Q: The target is the terminase small subunit from an uncultured Caudovirales phage.

Target sequence: MATEKKKMGRPPGDTLYPNKAALKEQLVNWLSEGKTLQDFCRQEGAPAFRTMYNWEAEDTEFAADIARARNIGHDAIAEHCLSLADKEPLEVFDEAGNKRYDPGSIAWRKMQIETRVKLLAKWNPRKYGDKTILAGDDQAPVVVEASFDIFGELLKNITLKRQSE

Starting minibinder: SEEEFFKSIKEFVEEILILVSEQFNVDIDENEDFLEELKKVKDFDDIKKFLKKVAKTNGLKDIFEILLDAVEEAIKIL

Predicted structure:
Amino acid sequence: MATEKKKMGRPPGDTLYPNKAALKEQLVNWLSEGKTLQDFCRQEGAPAFRTMYNWEAEDTEFAADIARARNIGHDAIAEHCLSLADKEPLEVFDEAGNKRYDPGSIAWRKMQIETRVKLLAKWNPRKYGDKTILAGDDQAPVVVEASFDIFGELLKNITLKRQSE
Amino acid sequence: SEEEFFKSIKEFVEEILILVSEQFNVDIDENEDFLEELKKVKDFDDIKKFLKKVAKTNGLKDIFEILLDAVEEAIKIL
Repeated sequence: MATEKKKMGRPPGDTLYPNKAALKEQLVNWLSEGKTLQDFCRQEGAPAFRTMYNWEAEDTEFAADIARARNIGHDAIAEHCLSLADKEPLEVFDEAGNKRYDPGSIAWRKMQIETRVKLLAKWNPRKYGDKTILAGDDQAPVVVEASFDIFGELLKNITLKRQSE
Repeated sequence: SEEEFFKSIKEFVEEILILVSEQFNVDIDENEDFLEELKKVKDFDDIKKFLKKVAKTNGLKDIFEILLDAVEEAIKIL
């Protein structure tokens, strides 16, 4: 069968995705949770990654919904950073059989948190960026500013808990 | 273990590559090429070379330079 697709851009009434609007809504909700398009497309019955990408490119309202959903998803990523910081470090046993925290596990977790925090600052500078960006909007939530302080304090606490031998 | 640590680094690099490409509008074909190349990375020397290559791409430089520095620091712990 050589005519696998008259492409979705020419819908003959028996399109590959008859529930296109519902799929778009499902993606928007998925992204709002801080998840990725790649993972959405890995689900059973989901469209291919390039198909969803093309739908975003051809539908400006859908593209706007996606952008808004990803902005909401930044908060979910920030909460993941807090969850990582609260997680007990990997335990290993020394020569005497005593439990110790693995210093490599601590350093690795710090890197994961710092990377994500830097990404958040670039993606959502109003909420997670430098204070100078917020100067024009005094109504920026105090909670957002406190959240950045918490991340910084948490990273310091993880570093201080790291024990050498 | 060293093997488990390498796998963790590779998984994290993949996660960040996906997140960054989706939010910085990186060319989809270029991102697919990077993801395929990442599958072929087998050791710490390969991952450093890969990160240096990705960091030369517009829009990816800042983050992947940070990742490269972090990986180099993490390797020293081993």

A: Every structure and outcome here comes from prediction rather than measurement.

Q: In the binder's first helix, Ile16 rests against target Thr115 and Leu119. Is I16Y predicted to make the binder less effective?

A: Yes, less effective. The design has no reliably placed complex, so its contacts are unknown. A rigid aromatic ring may be too bulky here. The starting design remains the incumbent.

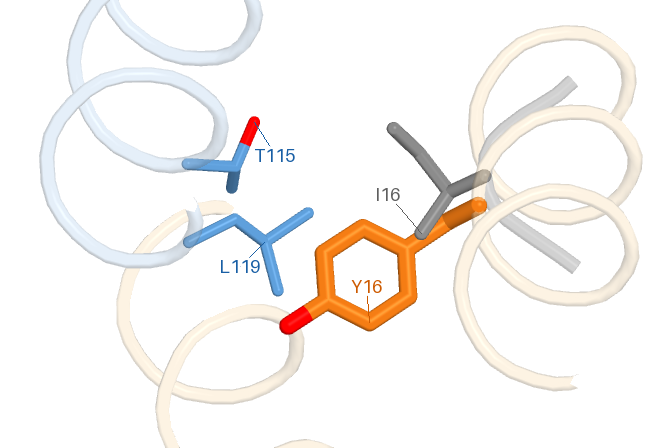
I16Y beside target Thr115 and Leu119, with the old side chain gray, the new one orange and target residues blue. Here and below, any dashes link polar atoms that lie close in one sampled model; only those that persist from model to model count as bonds in the text.

Q: Binder Leu19 touches target Thr36 and Trp123, while Ala70, in the binder's fourth helix, touches target Met111. Is the L19M, A70N design expected to bind less well than the incumbent?

A: No, it is predicted to bind far better and becomes the incumbent. Met19 keeps Trp123 but leaves Thr36. Asn70 stays against Met111 and hydrogen-bonds to target Lys110 and Glu114. An amide plausibly suits those charged neighbors, although the two replacements cannot be credited separately.

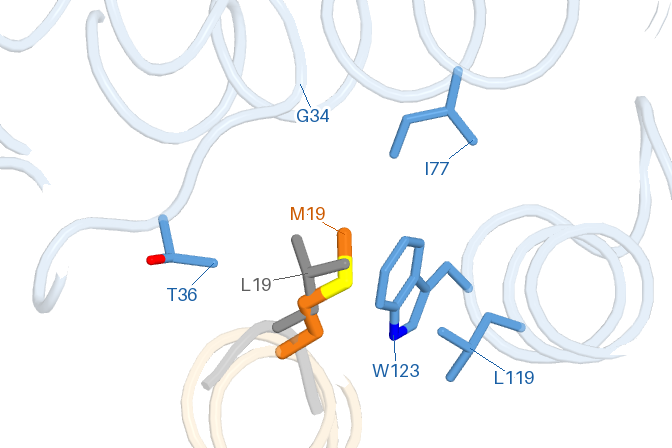
L19M among target Thr36, Ile77, Leu119 and Trp123.

Q: Binder Met19 lies against target Trp123. Binder Glu22 touches target Thr36 and Leu37, hydrogen-bonds to the backbone of Leu37 and Gln38, and forms a salt bridge with Arg70. Do M19F and E22D give a better predicted binder?

A: No, a poorer one. Phe19 reaches target Thr36 and Ile77 as well as Trp123, while Asp22 keeps the salt bridge but loses the Gln38 bond. The shorter acid may lack reach, or the ring may crowd its neighbors.

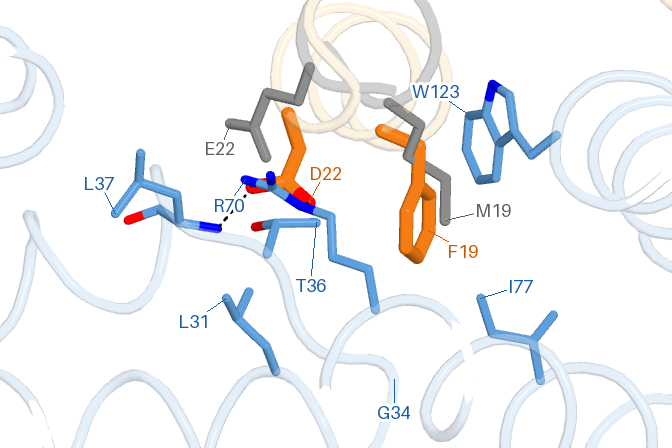
M19F and E22D with target Thr36, Leu37, Arg70, Ile77 and Trp123.

Q: Binder Phe5 leans on target Trp108, and binder Asp62 touches target Lys118 and pairs with Lys122. Is the F5V, D62H design worth synthesizing for tighter binding?

A: No, it is predicted to bind worse. Val5 has no lasting target contact, and His62 touches Lys122 without a salt bridge. Lost aromatic packing, lost negative charge or both could be responsible.

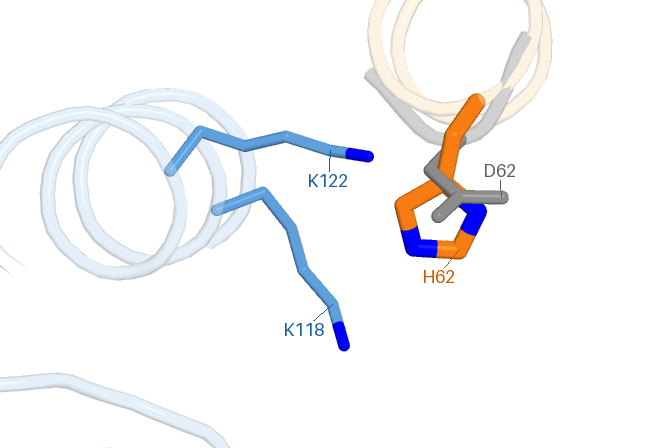
D62H near target Lys118 and Lys122.

Q: Binder Lys7 has no stable target contact, whereas binder Gln23 touches target Arg70 and Trp123 and hydrogen-bonds to His74. Do K7E and Q23N make the binder less effective in the predictions?

A: Yes, less effective. Glu7 also finds no partner, and Asn23 retains only Trp123. The shorter amide probably falls short of His74, though the charge reversal could contribute.

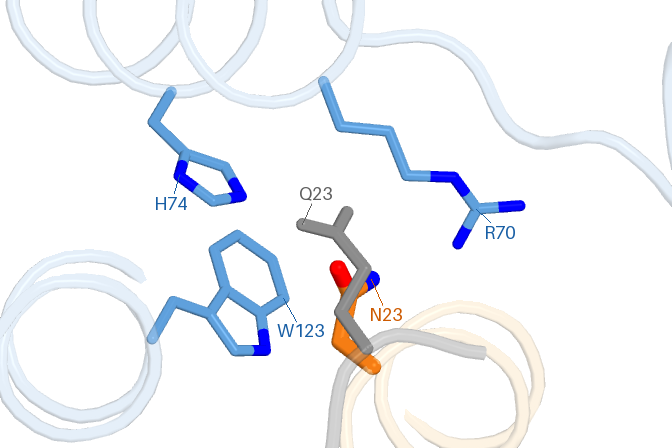
Q23N with target Arg70, His74 and Trp123.

Q: In the binder's fourth helix, Glu73 forms a salt bridge with target Lys110. Is the E73R design expected to bind less well than the incumbent?

A: Yes, less well. Arg73 places a positive charge close to Lys110, likely turning attraction into repulsion.

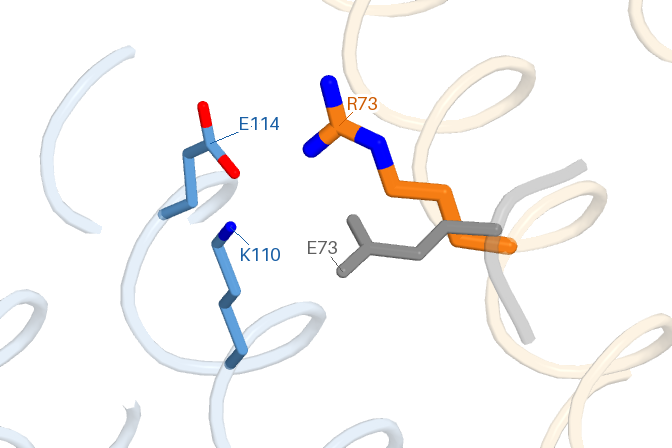
E73R near target Lys110 and Glu114.

Q: Ile28, in the binder's second helix, contacts target Tyr53, and binder Ala74 only grazes target Ala107. Is the I28Y, A74Y version a better predicted binder?

A: Yes, and both replacements carry forward. Tyr74 settles against target Gly104 and Ala107, whereas Tyr28 holds no steady contact and binder Phe5 leaves target Trp108. The small glycine and alanine plausibly leave room for a ring, but Tyr74's share of the gain is not isolated.

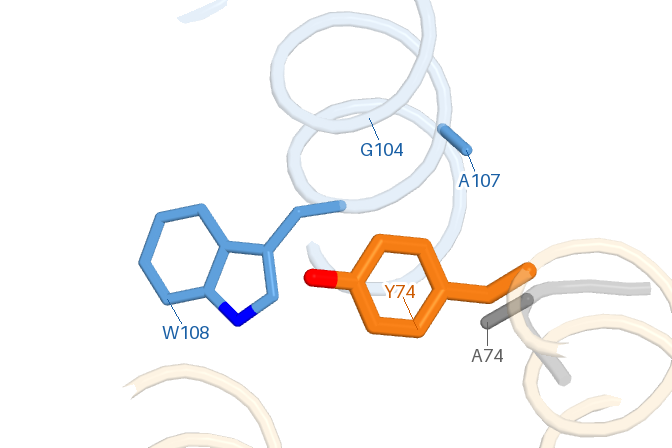
A74Y beside target Gly104, Ala107 and Trp108.

Q: Binder Phe24 sits against target Lys122 and Trp123, and binder Ile77 against target Pro103. Would the F24E, I77S design be worth making for tighter binding?

A: Likely so: it is predicted to bind better and becomes the incumbent. Glu24 forms a salt bridge with Lys122, which no longer pairs with binder Asp62, and hydrogen-bonds to Trp123. Ser77 just brushes target Gly104 and Ala107. Elsewhere, binder Val20 gains target Leu119 and Trp123, and binder Tyr28 gains target Arg50. An acid may suit the lysine's charge and the tryptophan's ring NH, though either replacement could be helping.

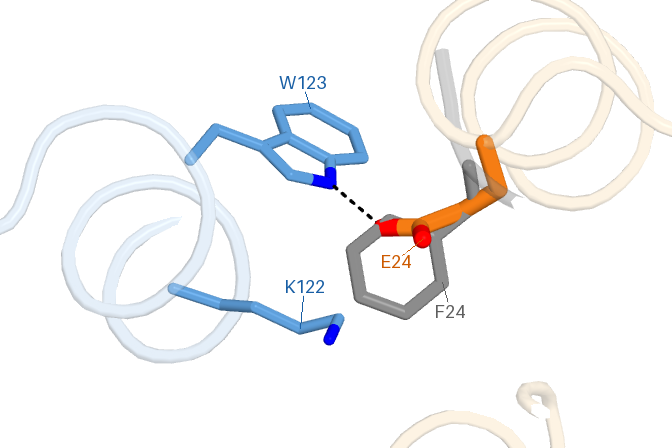
F24E with target Lys122 and Trp123.

Q: In the binder's fourth helix, Ile63 contacts target Leu119 and Lys122. Is I63S predicted to make the binder less effective?

A: No, more effective, so it joins the incumbent. Ser63 hydrogen-bonds to Lys122. Nearby packing shifts, with binder Ile16 trading target Leu119 for Arg116 and binder Ile66 reaching target Thr115. A small hydroxyl probably suits the lysine's charged tip better than a branched hydrocarbon does.

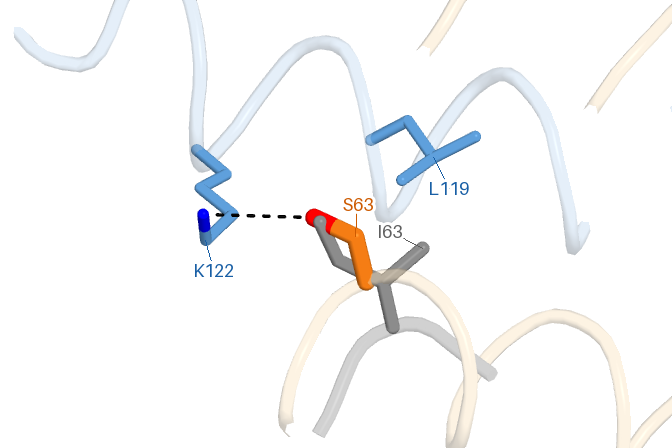
I63S beside target Leu119 and Lys122.

Q: Binder Ile16 now touches target Thr115 and Arg116, while binder Glu32 skims target Phe49. Is the I16M, E32M design expected to bind less well than the incumbent?

A: No, about as well, and the incumbent stays. Met16 keeps the same partners, and Met32 rests on Phe49 without evident benefit. Flexible methionine may fit at position 16 where tyrosine seemingly cannot.

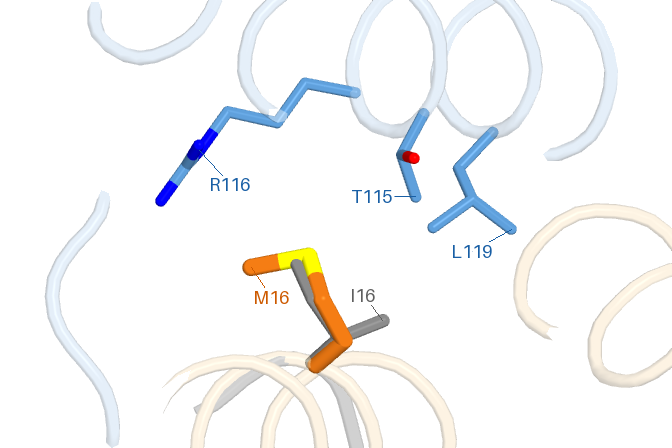
I16M with target Thr115, Arg116 and Leu119.

Q: Binder Ile9 scarcely reaches target Trp108. Binder Glu73 pairs with target Lys110 but lies near the like-charged Glu114. Do I9L and E73Q give a better predicted binder?

A: No, the designs are on par, so neither replacement is kept. Leu9 contacts target Met111, and Gln73 hydrogen-bonds to Lys110. Relief from repulsion by Glu114 may offset the lost salt bridge.

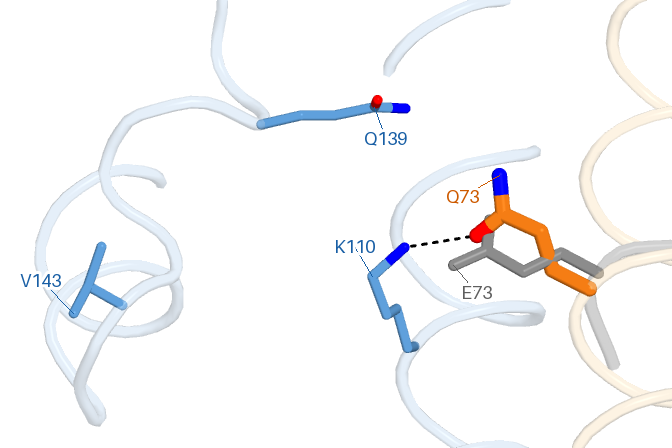
E73Q with target Lys110, Gln139 and Val143.

Q: Binder Tyr74 now lies across target Ala107, Trp108 and Met111. Is Y74W worth synthesizing for tighter binding?

A: Probably not; predicted binding looks unchanged, and tyrosine stays. Trp74 covers the same residues, suggesting that either ring serves this patch.

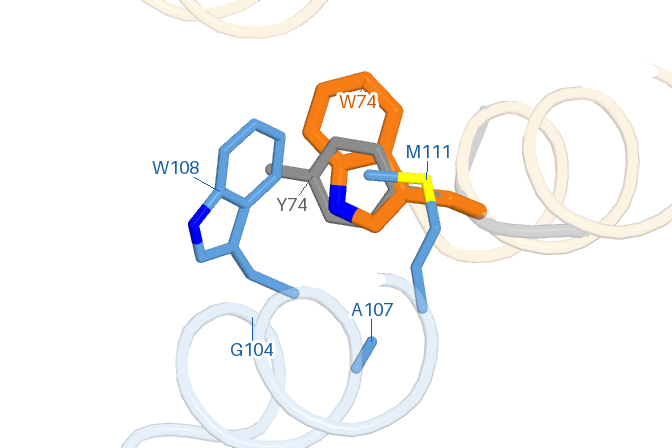
Y74W against target Gly104, Ala107, Trp108 and Met111.

Q: Asp27, in a binder loop, makes only glancing contact with target Tyr53. Is D27E predicted to make the binder less effective?

A: No, about equally effective, and it is not adopted. Glu27 remains just as peripheral, so its extra length seems to add little.

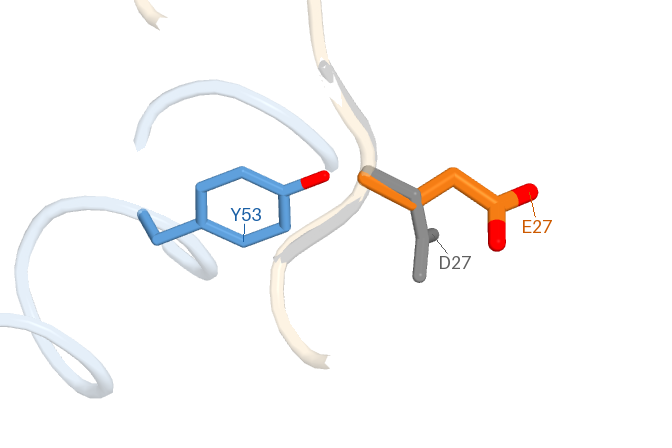
D27E near target Tyr53.

Q: Binder Leu35, in the second helix, grazes target Gln38, and binder Val71 sits against target Met111. Is the L35W, V71N design expected to bind less well than the incumbent?

A: Yes, less well. Trp35 makes fuller contact with Gln38, but Asn71 hardly reaches Met111, and binder Glu14 loses its salt bridge to target Arg42. The cost could lie in a polar group beside methionine, in tryptophan's bulk, or in both.

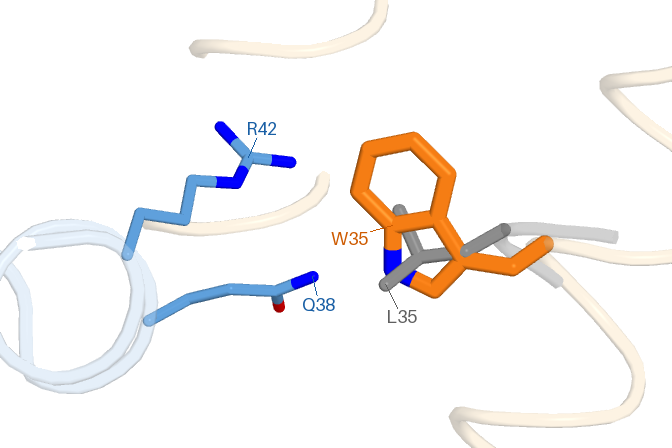
L35W beside target Gln38 and Arg42.

Q: Binder Glu22 still engages target Thr36, Leu37, Gln38 and Arg70, while Gly59, in a binder loop, brushes target Lys122. Is the E22D, G59M version a better predicted binder?

A: No, a poorer one. Asp22 again misses the Gln38 backbone, Met59 gains no firmer contact, and binder Tyr28 loses its packing against target Tyr53. The repeat suggests that the acid's length matters, though E22D comes with another replacement both times.

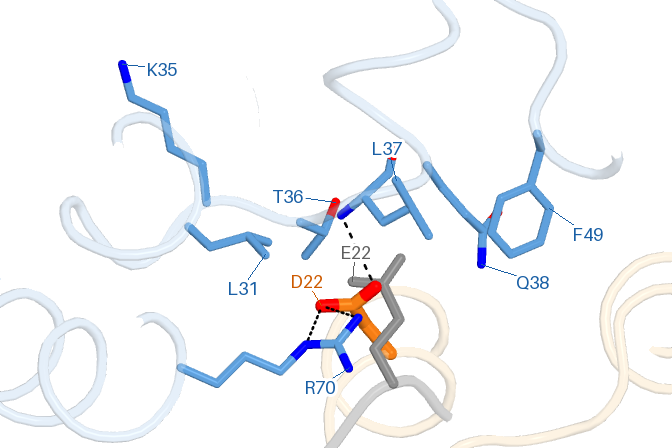
E22D among target Thr36, Leu37, Gln38 and Arg70.

Q: On the binder's first helix, Phe12 contacts target Met111, Gln112 and Thr115, and Ile18 contacts target Thr36 and Gln38. Is the F12I, I18V design worth making for tighter binding?

A: No, it is predicted to bind far worse. Val18 keeps its partners, but Ile12 touches only target Trp108 and Gln112, and binder Glu24 loses its salt bridge to target Lys122. Removing the broad ring from the target helix is a plausible cause, although the smaller valine may share the blame.

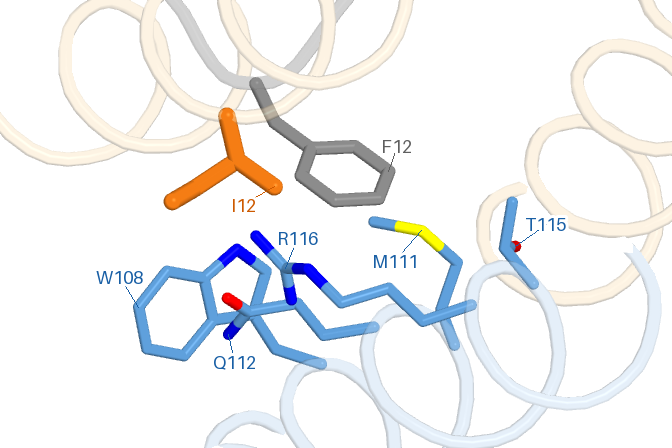
F12I with target Trp108, Met111, Gln112 and Thr115.

Q: Glu37, in the binder's second helix, has no lasting contact with the target. Does E37D make the binder less effective in the predictions?

A: No, about equally effective, so the incumbent stands. Asp37 also has no partner, and keeping the same charge away from the interface presumably changes little.

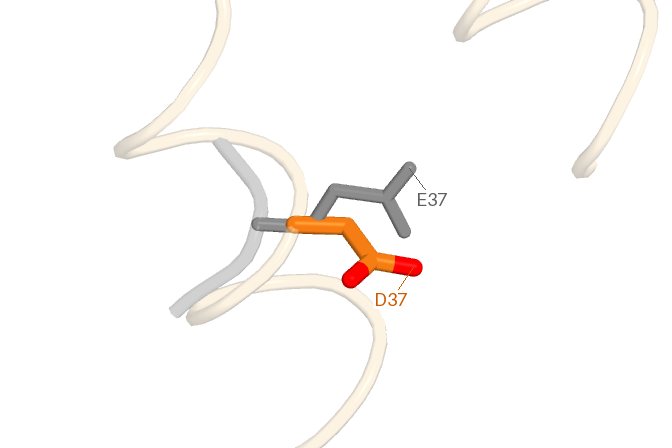
E37D, with no target residue close enough to draw.

Q: Binder Glu22 bonds to the target backbone at Leu37 and Gln38 and pairs with Arg70, while binder Asp29 pairs with target Arg50. Is the E22A, D29Q design expected to bind less well than the incumbent?

A: Yes, far less well. Ala22 touches only target Thr36, and Gln29 has no stable contact. Losing the salt bridges and backbone bonds together probably explains the drop, with each replacement's share unresolved.

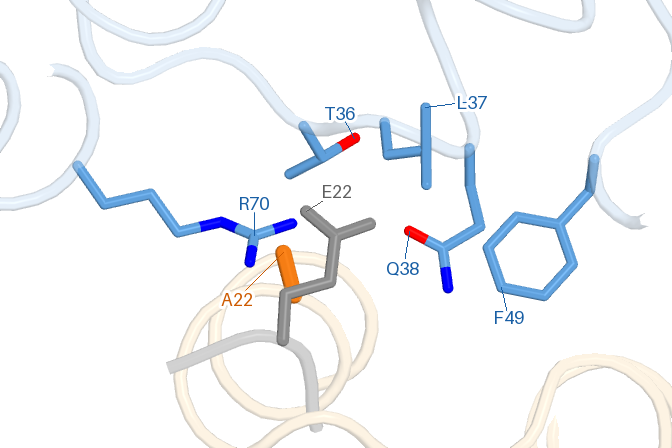
E22A among target Thr36, Leu37, Gln38 and Arg70.

Q: Which design comes out best overall?

A: The one carrying L19M, F24E, I28Y, I63S, A70N, A74Y and I77S. It has a confidently modelled interface and is predicted to bind far better than the start.

Final sequence: SEEEFFKSIKEFVEEILIMVSEQENVDYDENEDFLEELKKVKDFDDIKKFLKKVAKTNGLKDSFEILLDNVEEYIKSL

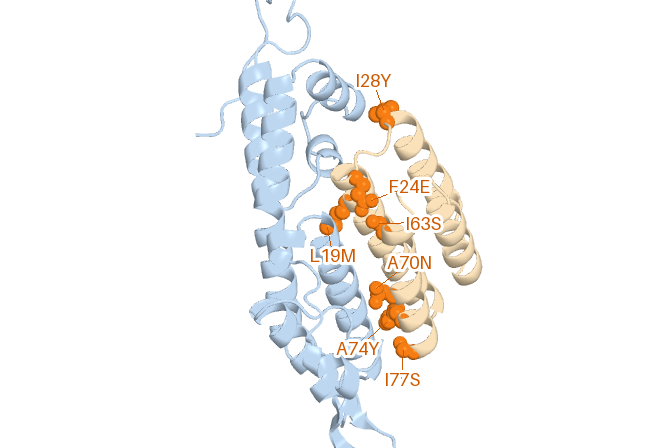
The final complex, with the target pale blue, the binder pale orange and side chains that differ from the start as orange spheres.

Q: What does this target want from a binder?

A: The predictions favor acids facing its basic residues: binder Glu14, Glu15, Glu22, Glu24 and Asp29 pair with target Arg42, Arg116, Arg70, Lys122 and Arg50, respectively. Reach appears to matter for binder Glu22, which also bonds to the target backbone, and for binder Gln23, which meets target His74.

Along the target helix from Ala107 to Leu119, they favor aromatic rings at binder positions 12 and 74, supported by aliphatic side chains at 16, 20, 66 and 71. Binder Met19 covers target Ile77 and Trp123. Compact polar residues suit binder positions 63 and 70, which in the final design hydrogen-bond to target Lys122 and Thr115. Only the serine's benefit is shown in isolation.

The predictions argue against tyrosine at binder position 16 and arginine at 73. Less directly, because the replacements come in pairs, they discourage shortening binder residues 22 or 23, removing the ring at 12, neutralizing 22 and 29, or making 71 polar.